# Antibody Fv design against Methanoplanus glutaredoxin

The target is glutaredoxin from Methanoplanus.

Target sequence: MGENLNIVVYTLEICPNCEILKTFIKANGFEYSELDLSDPVNMTELRLNNVFVREAPVLQVGDTFLTSSEIFKEGSVNADTVLPLIKGD

Starting Fv, numbered sequentially along each chain: VH: EVQLLESGGGVVQPGGSLRLSCAASGFRFIIYVMNWVRQAPGRGLEWVSAIKYPRSNTYYADSVKGRFTISRDNSKNTLYLQMNSLRAEDTAVYYCAKLRRPFLHLPKDLDSDYWGQGTLVTVSS VL: DIVMTQSPLSLPVTPGEPASISCRSSQSFLDALSPLYLDWYLQKPGQSPQLLIYLTSKRASGVPDRFSGSGSGTDFTLKISRVEAEDVGVYYCMQQVGGRATFGQGTRLEIK

Structure prediction before any mutation:
């Protein structure tokens, strides 16, 4: 079993969708760390990795990122995309 | 132990095609950006292509764009490179690699890179 | 795209002496973070490349402290304080930007 290291959620202070994602991750039994999306260093690092952020949240697992449009489908977490990534299988 | 095992190399005529495979094991394949890097005989390293999850986000060196297609099958932990319209200058050892990504905040175990032993592609008339 | 230019391309060194390899990146739009995104690789004879230095100055696991890296703007340097026989090989700088990677031409380090 792989460890649940390297799950990072990029958030903003007022972010309903961030809370939805964080709840989804915890409900599936995973831990995560948070980074502030408004921090210019974090935004620059995302841009250097070809992640074009339009809104929070952004999910990172290892080298891989999902933007909000990839995380959510019709207002809820797109489990078909998100679950394989956070499980790492 | 992490392993990357390339296969599919061989001799092919100019204009021909080959498909390279890289079998990955010992790490969580889906969460990493995977790369092809090549090295012509007696020459330096040349990055060829990369792919990440999801939606098969792909990146190519200008020298191969439009001719090569990178893909991955995360259920088989396998990376592919479809090479079409091959030219003599494509002759090289092709490496499958997980390269360290440029992040400030990665854990130390993500700071490593892994390389296969390579597979030789020879394009000759 | 980025061009990485190394100097020298051939570096004969007497064992026990220092060595220095330079790398210049053509990429300037990332100046605020550029010193952070330069890696060095060593390819020993007959082997696959291996990561030596990452984020300009951090040593990869198992790399001796005689290796050090530094850089500012677009100019980067790899130093070996005392060259040993096992250091023979080709050294490459590399940068990843915009989902692409670029290697320098390589510097062949040889024992005189």
């Amino acid at each position: 079993m792989g460890e649940n290291l390297n799950i990072v959620v990029y958030t903003l202070e007022i972010c309903p969708n961030c809370e939805i994602l964080k709840t989804f991750i915890k409900a599936n039994g995973f831990e995560y760390s948070e980074l502030d999306l408004s921090d210019p260093v974090n935004m620059t690092e995302l841009r250097l990795n070809n992640v074009f952020v339009r809104e929070a949240p952004v999910l990172q697992v290892g080298d891989t990122f999902l933007t909000s449009s990839e995380i959510f489908k019709e207002g809820s977490v797109n489990a078909d995309t998100v679950l394989p990534l956070i499980k790492g299988d | 132990e992490v392993q990357l095992l390339e296969s599919g190399g061989g001799v092919v005529q100019p204009g021909g095609s080959l498909r390279l495979s890289c079998a990955a094991s010992g790490f969580r394949f889906i969460i990493y950006v995977m790369n092809w890097v090549r090295q012509a005989p007696g020459r330096g390293l040349e990055w060829v292509s990369a792919i990440k999850y999801p939606r098969s986000n792909t990146y190519y060196a200008d020298s191969v764009k439009g001719r090569f297609t990178i893909s991955r099958d995360n259920s088989k932990n396998t990376l592919y490179l479809q090479m079409n319209s091959l030219r003599a200058e494509d002759t090289a050892v092709y490496y499958c690699a997980k390269l360290r990504r440029p992040f400030l905040h990665l854990p130390k175990d993500l700071d490593s890179d892994y390389w296969g032993q390579g597979t030789l592609v020879t394009v000759s008339s | 795209d980025i061009v990485m230019t190394q100097s020298p391309l051939s570096l004969p060194v007497t064992p026990g002496e220092p060595a220095s390899i330079s790398c210049r990146s053509s990429q300037s739009f990332l100046d605020a973070l550029s010193p952070l995104y330069l890696d060095w690789y060593l390819q020993k004879p007959g082997q696959s490349p291996q990561l030596l230095i990452y984020l300009t100055s951090k040593r990869a696991s198992g790399v001796p402290d005689r290796f050090s890296g530094s850089g500012s703007g677009t100019d980067f340097t790899l130093k070996i304080s005392r060259v040993e026989a096992e250091d023979v090989g080709v050294y490459y700088c590399m940068q990843q930007v915009g989902g692409r990677a670029t290697f320098g031409q390589g510097t062949r380090l040889e024992i005189k």

All structures and binding changes described here are computational predictions, and none has been checked by experiment.

Round 1. Heavy-chain L99T+L106Q+P107T alters CDR-H3, where Leu99 grazes target Asp63, Leu106 has no steady contact and Pro107 packs against target Asn6. The predicted binding call is a large loss, so the starting design remains the baseline. Thr99 loses contact, while Gln106 and Thr107 only brush target Gln60 and Asn6, respectively. Heavy-chain Val33 also loses its backbone hydrogen bond to target Asp63, suggesting a disturbance beyond the mutated sites.

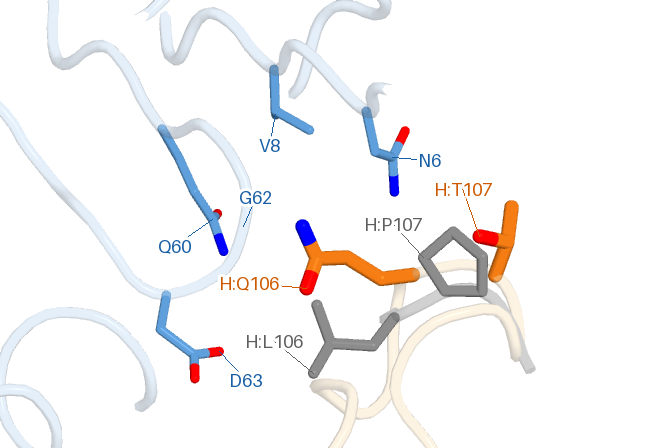
Heavy-chain P107T and L106Q near target Asn6 and Gln60, with old side chains in gray, new ones in orange and target residues in blue. Each close-up shows one of several predicted models, with close polar atoms joined by dashes; a bond that most other predictions lack is treated as absent in the text.

Round 2. Heavy-chain Y53T+P107V replaces Pro107 and the CDR-H2 tyrosine, which rests on target Thr64, Thr81 and Leu85 and hydrogen-bonds to the Thr81 backbone. Carrying these mutations, the modelled complex appears less stable than the baseline. Thr53 only skims target Thr64, and Val107 hardly reaches target Asn6. Threonine is probably too short to reach the helix bearing Thr81, although either mutation could contribute.

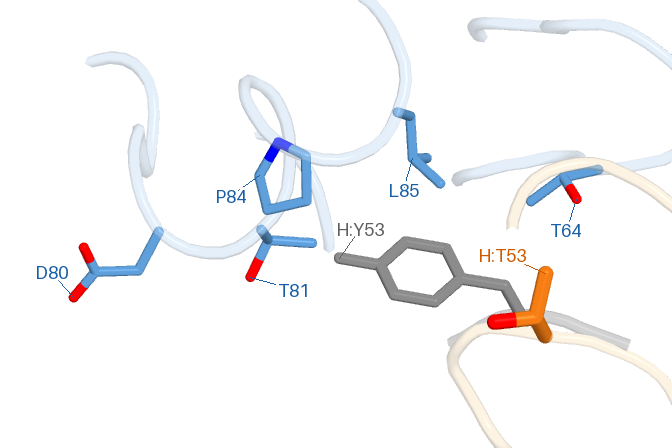
Heavy-chain Y53T with target Thr64, Thr81 and Leu85.

Round 3. Heavy-chain L104F+L106E changes the non-contacting Leu106 and also Leu104, which packs against target Glu45 and bonds to it through the backbone. With this pair, we expect looser binding. Phe104 keeps the hydrogen bond but packs on target Val41 instead, and Glu106 makes no steady contact. Added negative charge may suit this acidic target poorly, but the contacts do not settle the cause.

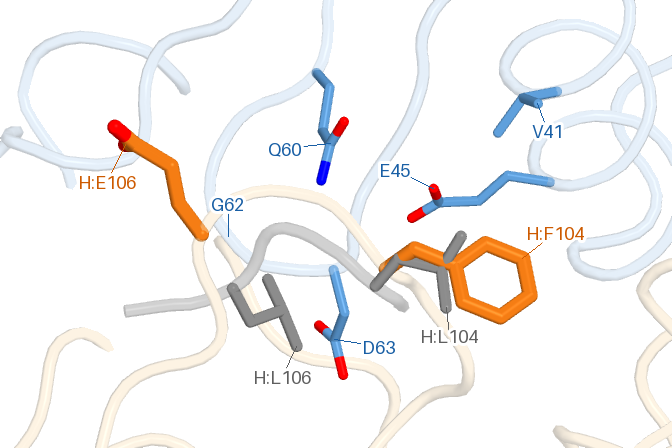
Heavy-chain L104F and L106E with target Val41, Glu45 and Asp63.

Round 4. Heavy-chain Y53H+P54R replaces Tyr53, the partner of target Thr81 and Leu85, and Pro54, which lies against target Leu66. The bottom line is poorer predicted binding. Arg54 forms a salt bridge with target Glu70, but His53 retains only the packing on target Thr64. The new charge pair apparently does not offset the lost helix and Leu66 contacts.

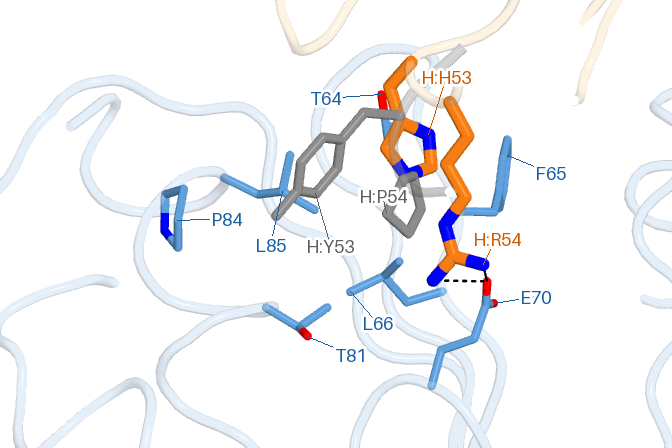
Heavy-chain Y53H and P54R with target Thr64, Leu66, Glu70 and Thr81.

Round 5. Heavy-chain P54F+P107Q removes the prolines that touch target Leu66 and Asn6. The computed call is a large loss of binding. Phe54 covers target Leu66 and Glu70, but Gln107 has no stable contact, and heavy-chain Tyr53 loses its bond to target Thr81. Proline restricts the backbone, so these replacements may loosen both loops.

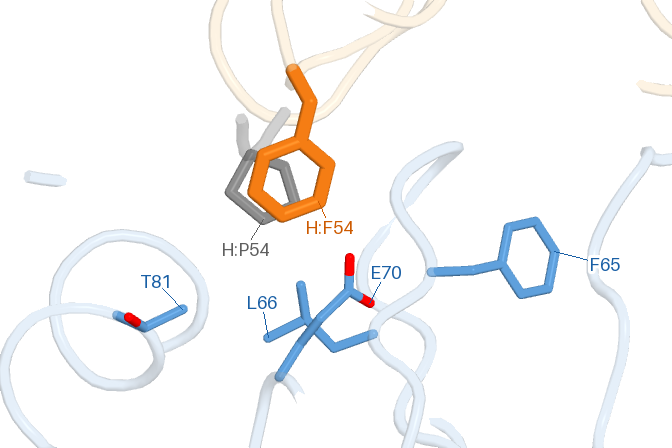
Heavy-chain P54F with target Leu66, Glu70 and Thr81.

Round 6. Heavy-chain I31E+Y53F is combined with light-chain Y37L. Ile31, in CDR-H1, packs on target Val61 and Gly62 and makes backbone hydrogen bonds with Asp63 and Thr64. Tyr53 bonds to target Thr81, and Tyr37 touches target Leu48. The modelled complex appears much less stable than the baseline. Most contacts survive, but Phe53 lacks the hydroxyl needed to bond to Thr81, and Glu31 puts a charge against nonpolar Val61. Both are plausible costs.

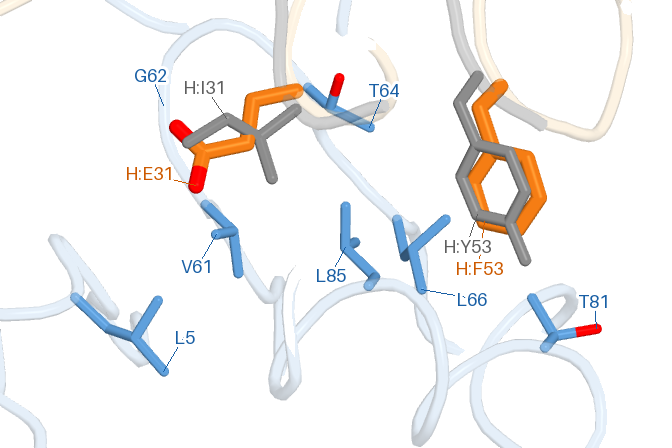
Heavy-chain I31E and Y53F with target Val61, Thr64, Thr81 and Leu85.

Round 7. Heavy-chain I31F+Y59F changes Ile31, beside target Val61 and Gly62, and Tyr59, which packs against and hydrogen-bonds to target Asn50. Introducing these is expected to loosen binding. Phe31 touches target Val61 and Gly88 but gives up a backbone bond with Thr64, and Phe59 keeps only its packing. The missing hydrogen bonds may outweigh any benefit from added nonpolar surface.

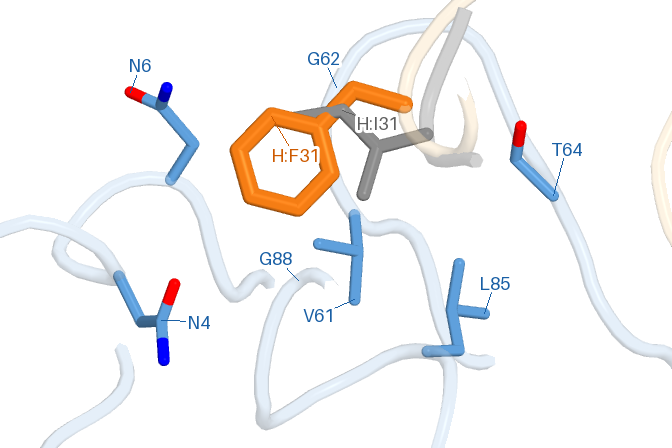
Heavy-chain I31F with target Val61, Gly62, Thr64 and Gly88.

Round 8. Heavy-chain R55H+F103M replaces Arg55, which has no steady contact, and Phe103, which packs among target Glu45, Asn49 and Phe65. The predicted result is improved binding, and this variant becomes the baseline. His55 stays clear of the target, while Met103 lies against target Gln60 and Phe65. Light-chain Asp31 and Leu33 gain contacts with target Thr44 and Val41, respectively. A flexible hydrophobic chain may fit here better than a ring, though Met103 is not tested alone.

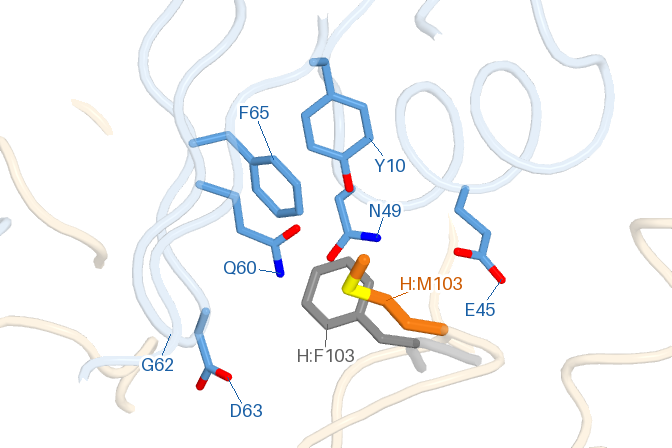
Heavy-chain F103M with target Glu45, Asn49, Gln60 and Phe65.

Round 9. Heavy-chain R28Y is paired with light-chain L33V. In the baseline, Arg28 touches target Leu5 and Gly88, and Leu33 touches target Val41. The predicted binding call is a loss. Tyr28 bonds to the target Pro84 backbone and packs on Gly88 and Asp89, while Val33 meets target Val41 and Thr44. Heavy-chain Ile30 loses target Gly88, but the contacts give no clear explanation.

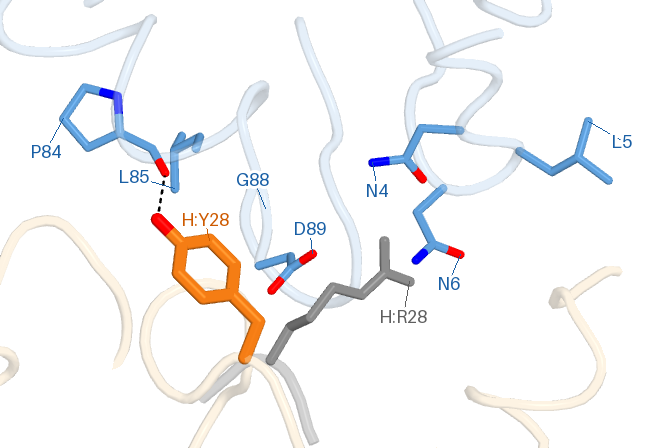
Heavy-chain R28Y with target Leu5, Pro84, Gly88 and Asp89.

Round 10. Heavy-chain R28V accompanies light-chain G98Y. Arg28 lies on target Leu5 and Gly88, and Gly98, in CDR-L3, pairs its backbone with that of target Leu48. The modelled complex appears about as stable as the baseline, which is retained. Val28 keeps both contacts, and Tyr98 keeps the backbone bond while adding packing on target Arg47 and Phe52. Both changes may be tolerated, or their effects may cancel.

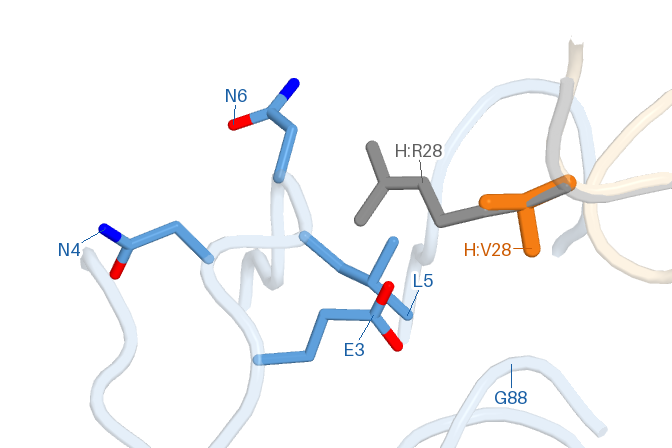
Heavy-chain R28V with target Leu5 and Gly88.

Round 11. Heavy-chain R28K+V33P again changes Arg28, along with Val33, which packs on target Asp63 and hydrogen-bonds to it through the backbone. We expect looser binding from this pair. Lys28 keeps only target Leu5, and Pro33 keeps its packing but loses the bond. Proline has no backbone NH to donate, which is a likely cause.

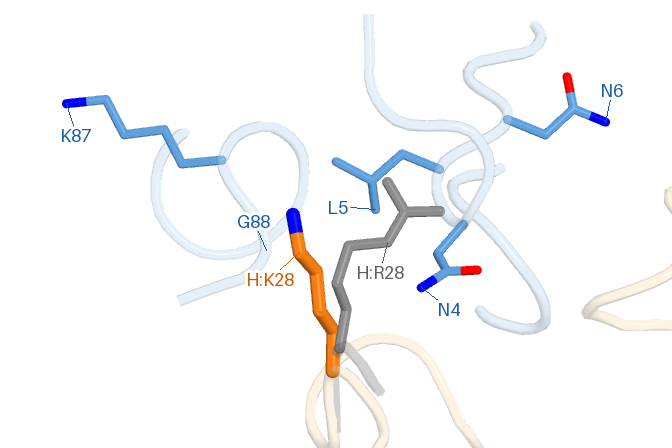
Heavy-chain R28K with target Leu5 and Gly88.

Round 12. Heavy-chain P107E+L110E replaces two residues that pack on target Asn6, with Leu110 also touching Gly62. The bottom line is much poorer predicted binding. The packing persists, and Glu110 even adds hydrogen bonds to target Asn6 and the Gly62 backbone. Those bonds probably cannot pay for stripping water from carboxylates near target Asp63, and losing the proline may add to the cost.

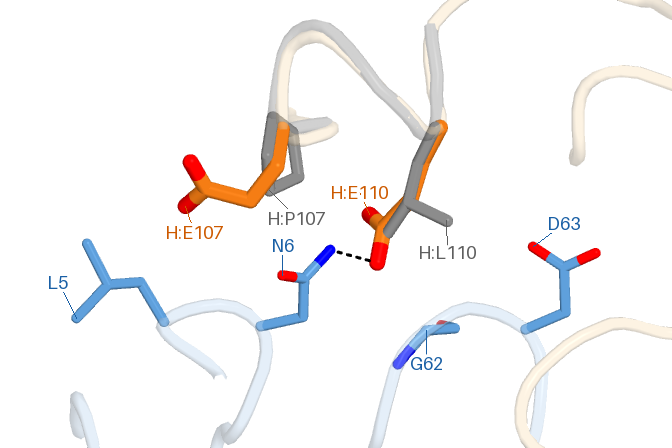
Heavy-chain L110E and P107E with target Asn6, Gly62 and Asp63.

Round 13. Heavy-chain I31Q+Y53H changes Ile31, on target Val61 and Gly62, and Tyr53, on target Thr64, Thr81 and Leu85. The computed binding call is a gain, and both mutations enter the baseline. Gln31 maintains the backbone pairing and adds hydrogen bonds to target Asn6 and the Leu85 backbone, plausibly because its neutral amide can both donate and accept. Unlike in round 4, where Pro54 was also replaced, His53 bonds to the target Thr81 backbone and packs on Leu85. Heavy-chain Lys52 also gains a salt bridge with target Glu70.

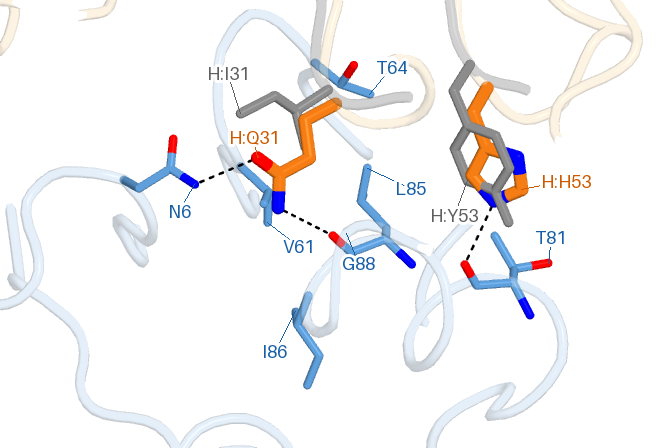
Heavy-chain I31Q and Y53H with target Asn6, Val61, Thr81 and Leu85.

Round 14. Heavy-chain Y32S+L99R is combined with light-chain L33F. Tyr32 packs on target Asp63, Leu99 grazes it, and Leu33 rests on target Val41. The modelled complex appears far less stable than the baseline. All three new residues make only glancing contact, and Arg99 forms no salt bridge with Asp63. Heavy-chain Gln31 and His53 each lose a hydrogen bond, suggesting that the replaced residues help position the loops.

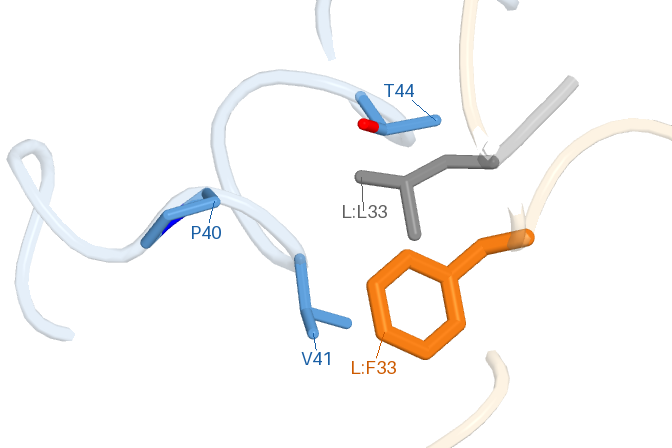
Light-chain L33F with target Pro40, Val41 and Thr44.

Round 15. Heavy-chain P102N joins light-chain G98D. Pro102 packs on target Leu48 and Asn49, and Gly98 makes backbone bonds with target Arg47 and Leu48. With these mutations, binding is expected to loosen. Both replacements touch the target only lightly, and neighboring light-chain Val97 and Gly99 lose their hold on Leu48. The two polar side chains appear poorly suited to enclosing this hydrophobic residue.

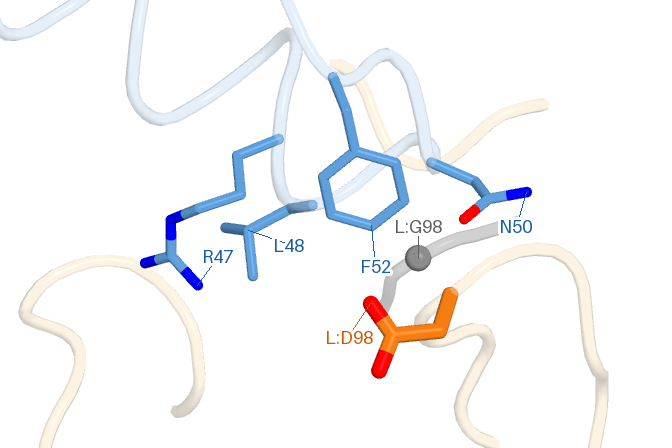
Light-chain G98D with target Arg47, Leu48, Asn50 and Phe52.

Round 16. Heavy-chain K98N+M103K is combined with light-chain L33Y. Lys98 brushes target Asp63, Met103 packs on target Glu45, Gln60 and Phe65, and Leu33 touches target Val41. The predicted result is much poorer binding. Asn98 loses contact, while Tyr33 spreads over target Pro40, Val41 and Thr44. Lys103 forms a salt bridge with target Asp63 but leaves Phe65, and CDR-H2 loses its links to target Glu70 and Thr81. The new salt bridge seems a poor trade, though the mutations cannot be separated.

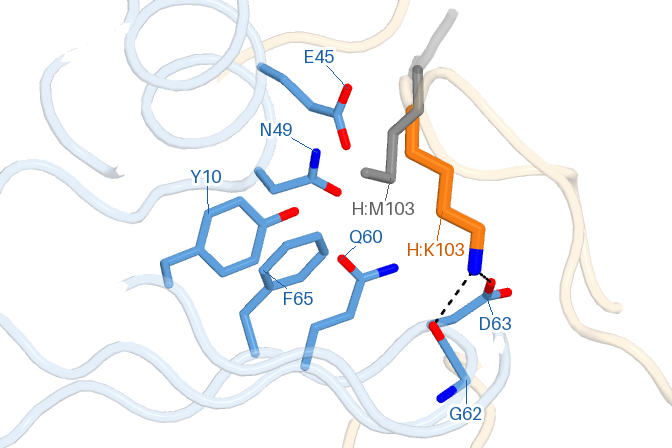
Heavy-chain M103K with target Glu45, Gly62, Asp63 and Phe65.

Round 17. Heavy-chain K52R+H53Y+M103L changes three contact residues. Lys52 touches target Thr64 and bonds to Glu70 and the Phe65 backbone, His53 engages target Thr81 and Leu85, and Met103 lies on target Glu45, Gln60 and Phe65. The predicted binding call is a gain, making this the baseline. Arg52 preserves both polar links, Tyr53 keeps the Thr81 bond and adds packing there, and Leu103 retains Glu45 and Phe65. Heavy-chain Pro54 regains target Leu66. These conservative changes probably refine the fit, with no single one demonstrably responsible.

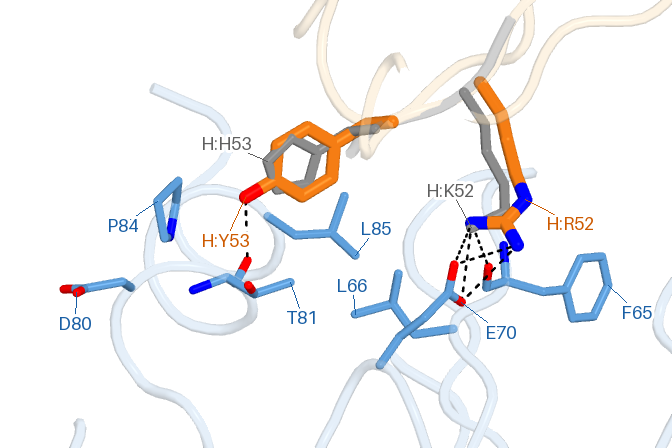
Heavy-chain H53Y and K52R with target Phe65, Glu70, Thr81 and Leu85.

Round 18. Heavy-chain L99G+L103P replaces Leu99, at the edge of target Asp63, and Leu103, against target Glu45 and Phe65. The modelled complex appears far less stable than the baseline. No reliable binding arrangement emerges, so new contacts cannot be assigned. Glycine frees the backbone and proline constrains it, and together they may reshape CDR-H3.

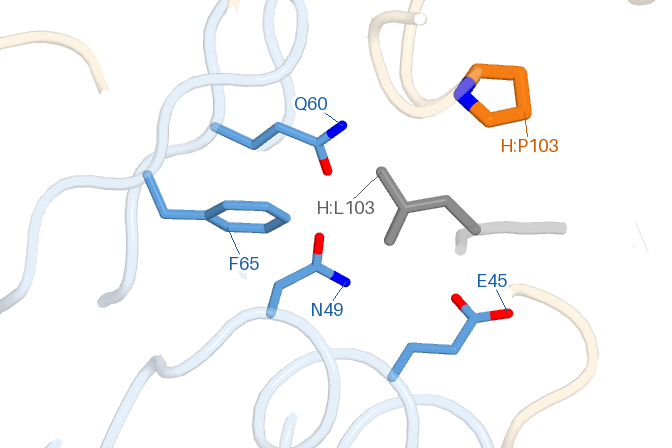
Heavy-chain L103P, overlaid on the earlier design's pose, with target Glu45, Asn49, Gln60 and Phe65.

The best design is that of round 17, carrying heavy-chain I31Q+K52R+R55H+F103L, with Tyr53 restored and the light chain unchanged. It is predicted to bind far better than the starting design, with a confidently modelled interface.

Final Fv: VH: EVQLLESGGGVVQPGGSLRLSCAASGFRFIQYVMNWVRQAPGRGLEWVSAIRYPHSNTYYADSVKGRFTISRDNSKNTLYLQMNSLRAEDTAVYYCAKLRRPLLHLPKDLDSDYWGQGTLVTVSS VL: DIVMTQSPLSLPVTPGEPASISCRSSQSFLDALSPLYLDWYLQKPGQSPQLLIYLTSKRASGVPDRFSGSGSGTDFTLKISRVEAEDVGVYYCMQQVGGRATFGQGTRLEIK

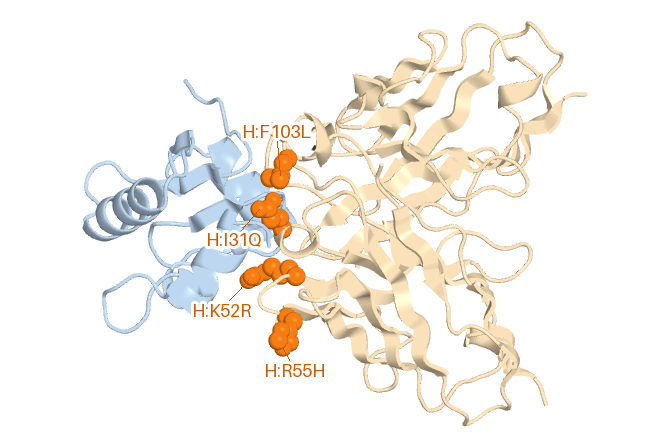
The final complex, with the target in pale blue, the binder in pale orange and side chains that differ from the start as orange spheres.

For this target, the predictions favor backbone hydrogen bonds from heavy-chain residues 31 to 33 to target Asp63 and Thr64, with a neutral amide at 31 reaching target Asn6 and Leu85. In CDR-H2, they favor a basic residue at 52 for target Glu70, a hydrogen-bonding ring at 53 for Thr81, proline at 54 for Leu66 and tyrosine at 59 for Asn50. Heavy-chain position 103 suits an aliphatic hydrophobic residue against target Phe65, while heavy-chain Pro102 and the light-chain CDR-L3 backbone hold target Leu48.

The predictions argue against acidic residues near target Val61 to Asp63, proline at heavy-chain 33 or 103, and salt bridges gained at the expense of hydrophobic packing. They also favor keeping heavy-chain Leu99, Pro54 and Pro107 and light-chain Leu33, since every variant replacing one of them fares worse. Because all mutations are tested in combination, these position-specific preferences remain inferences.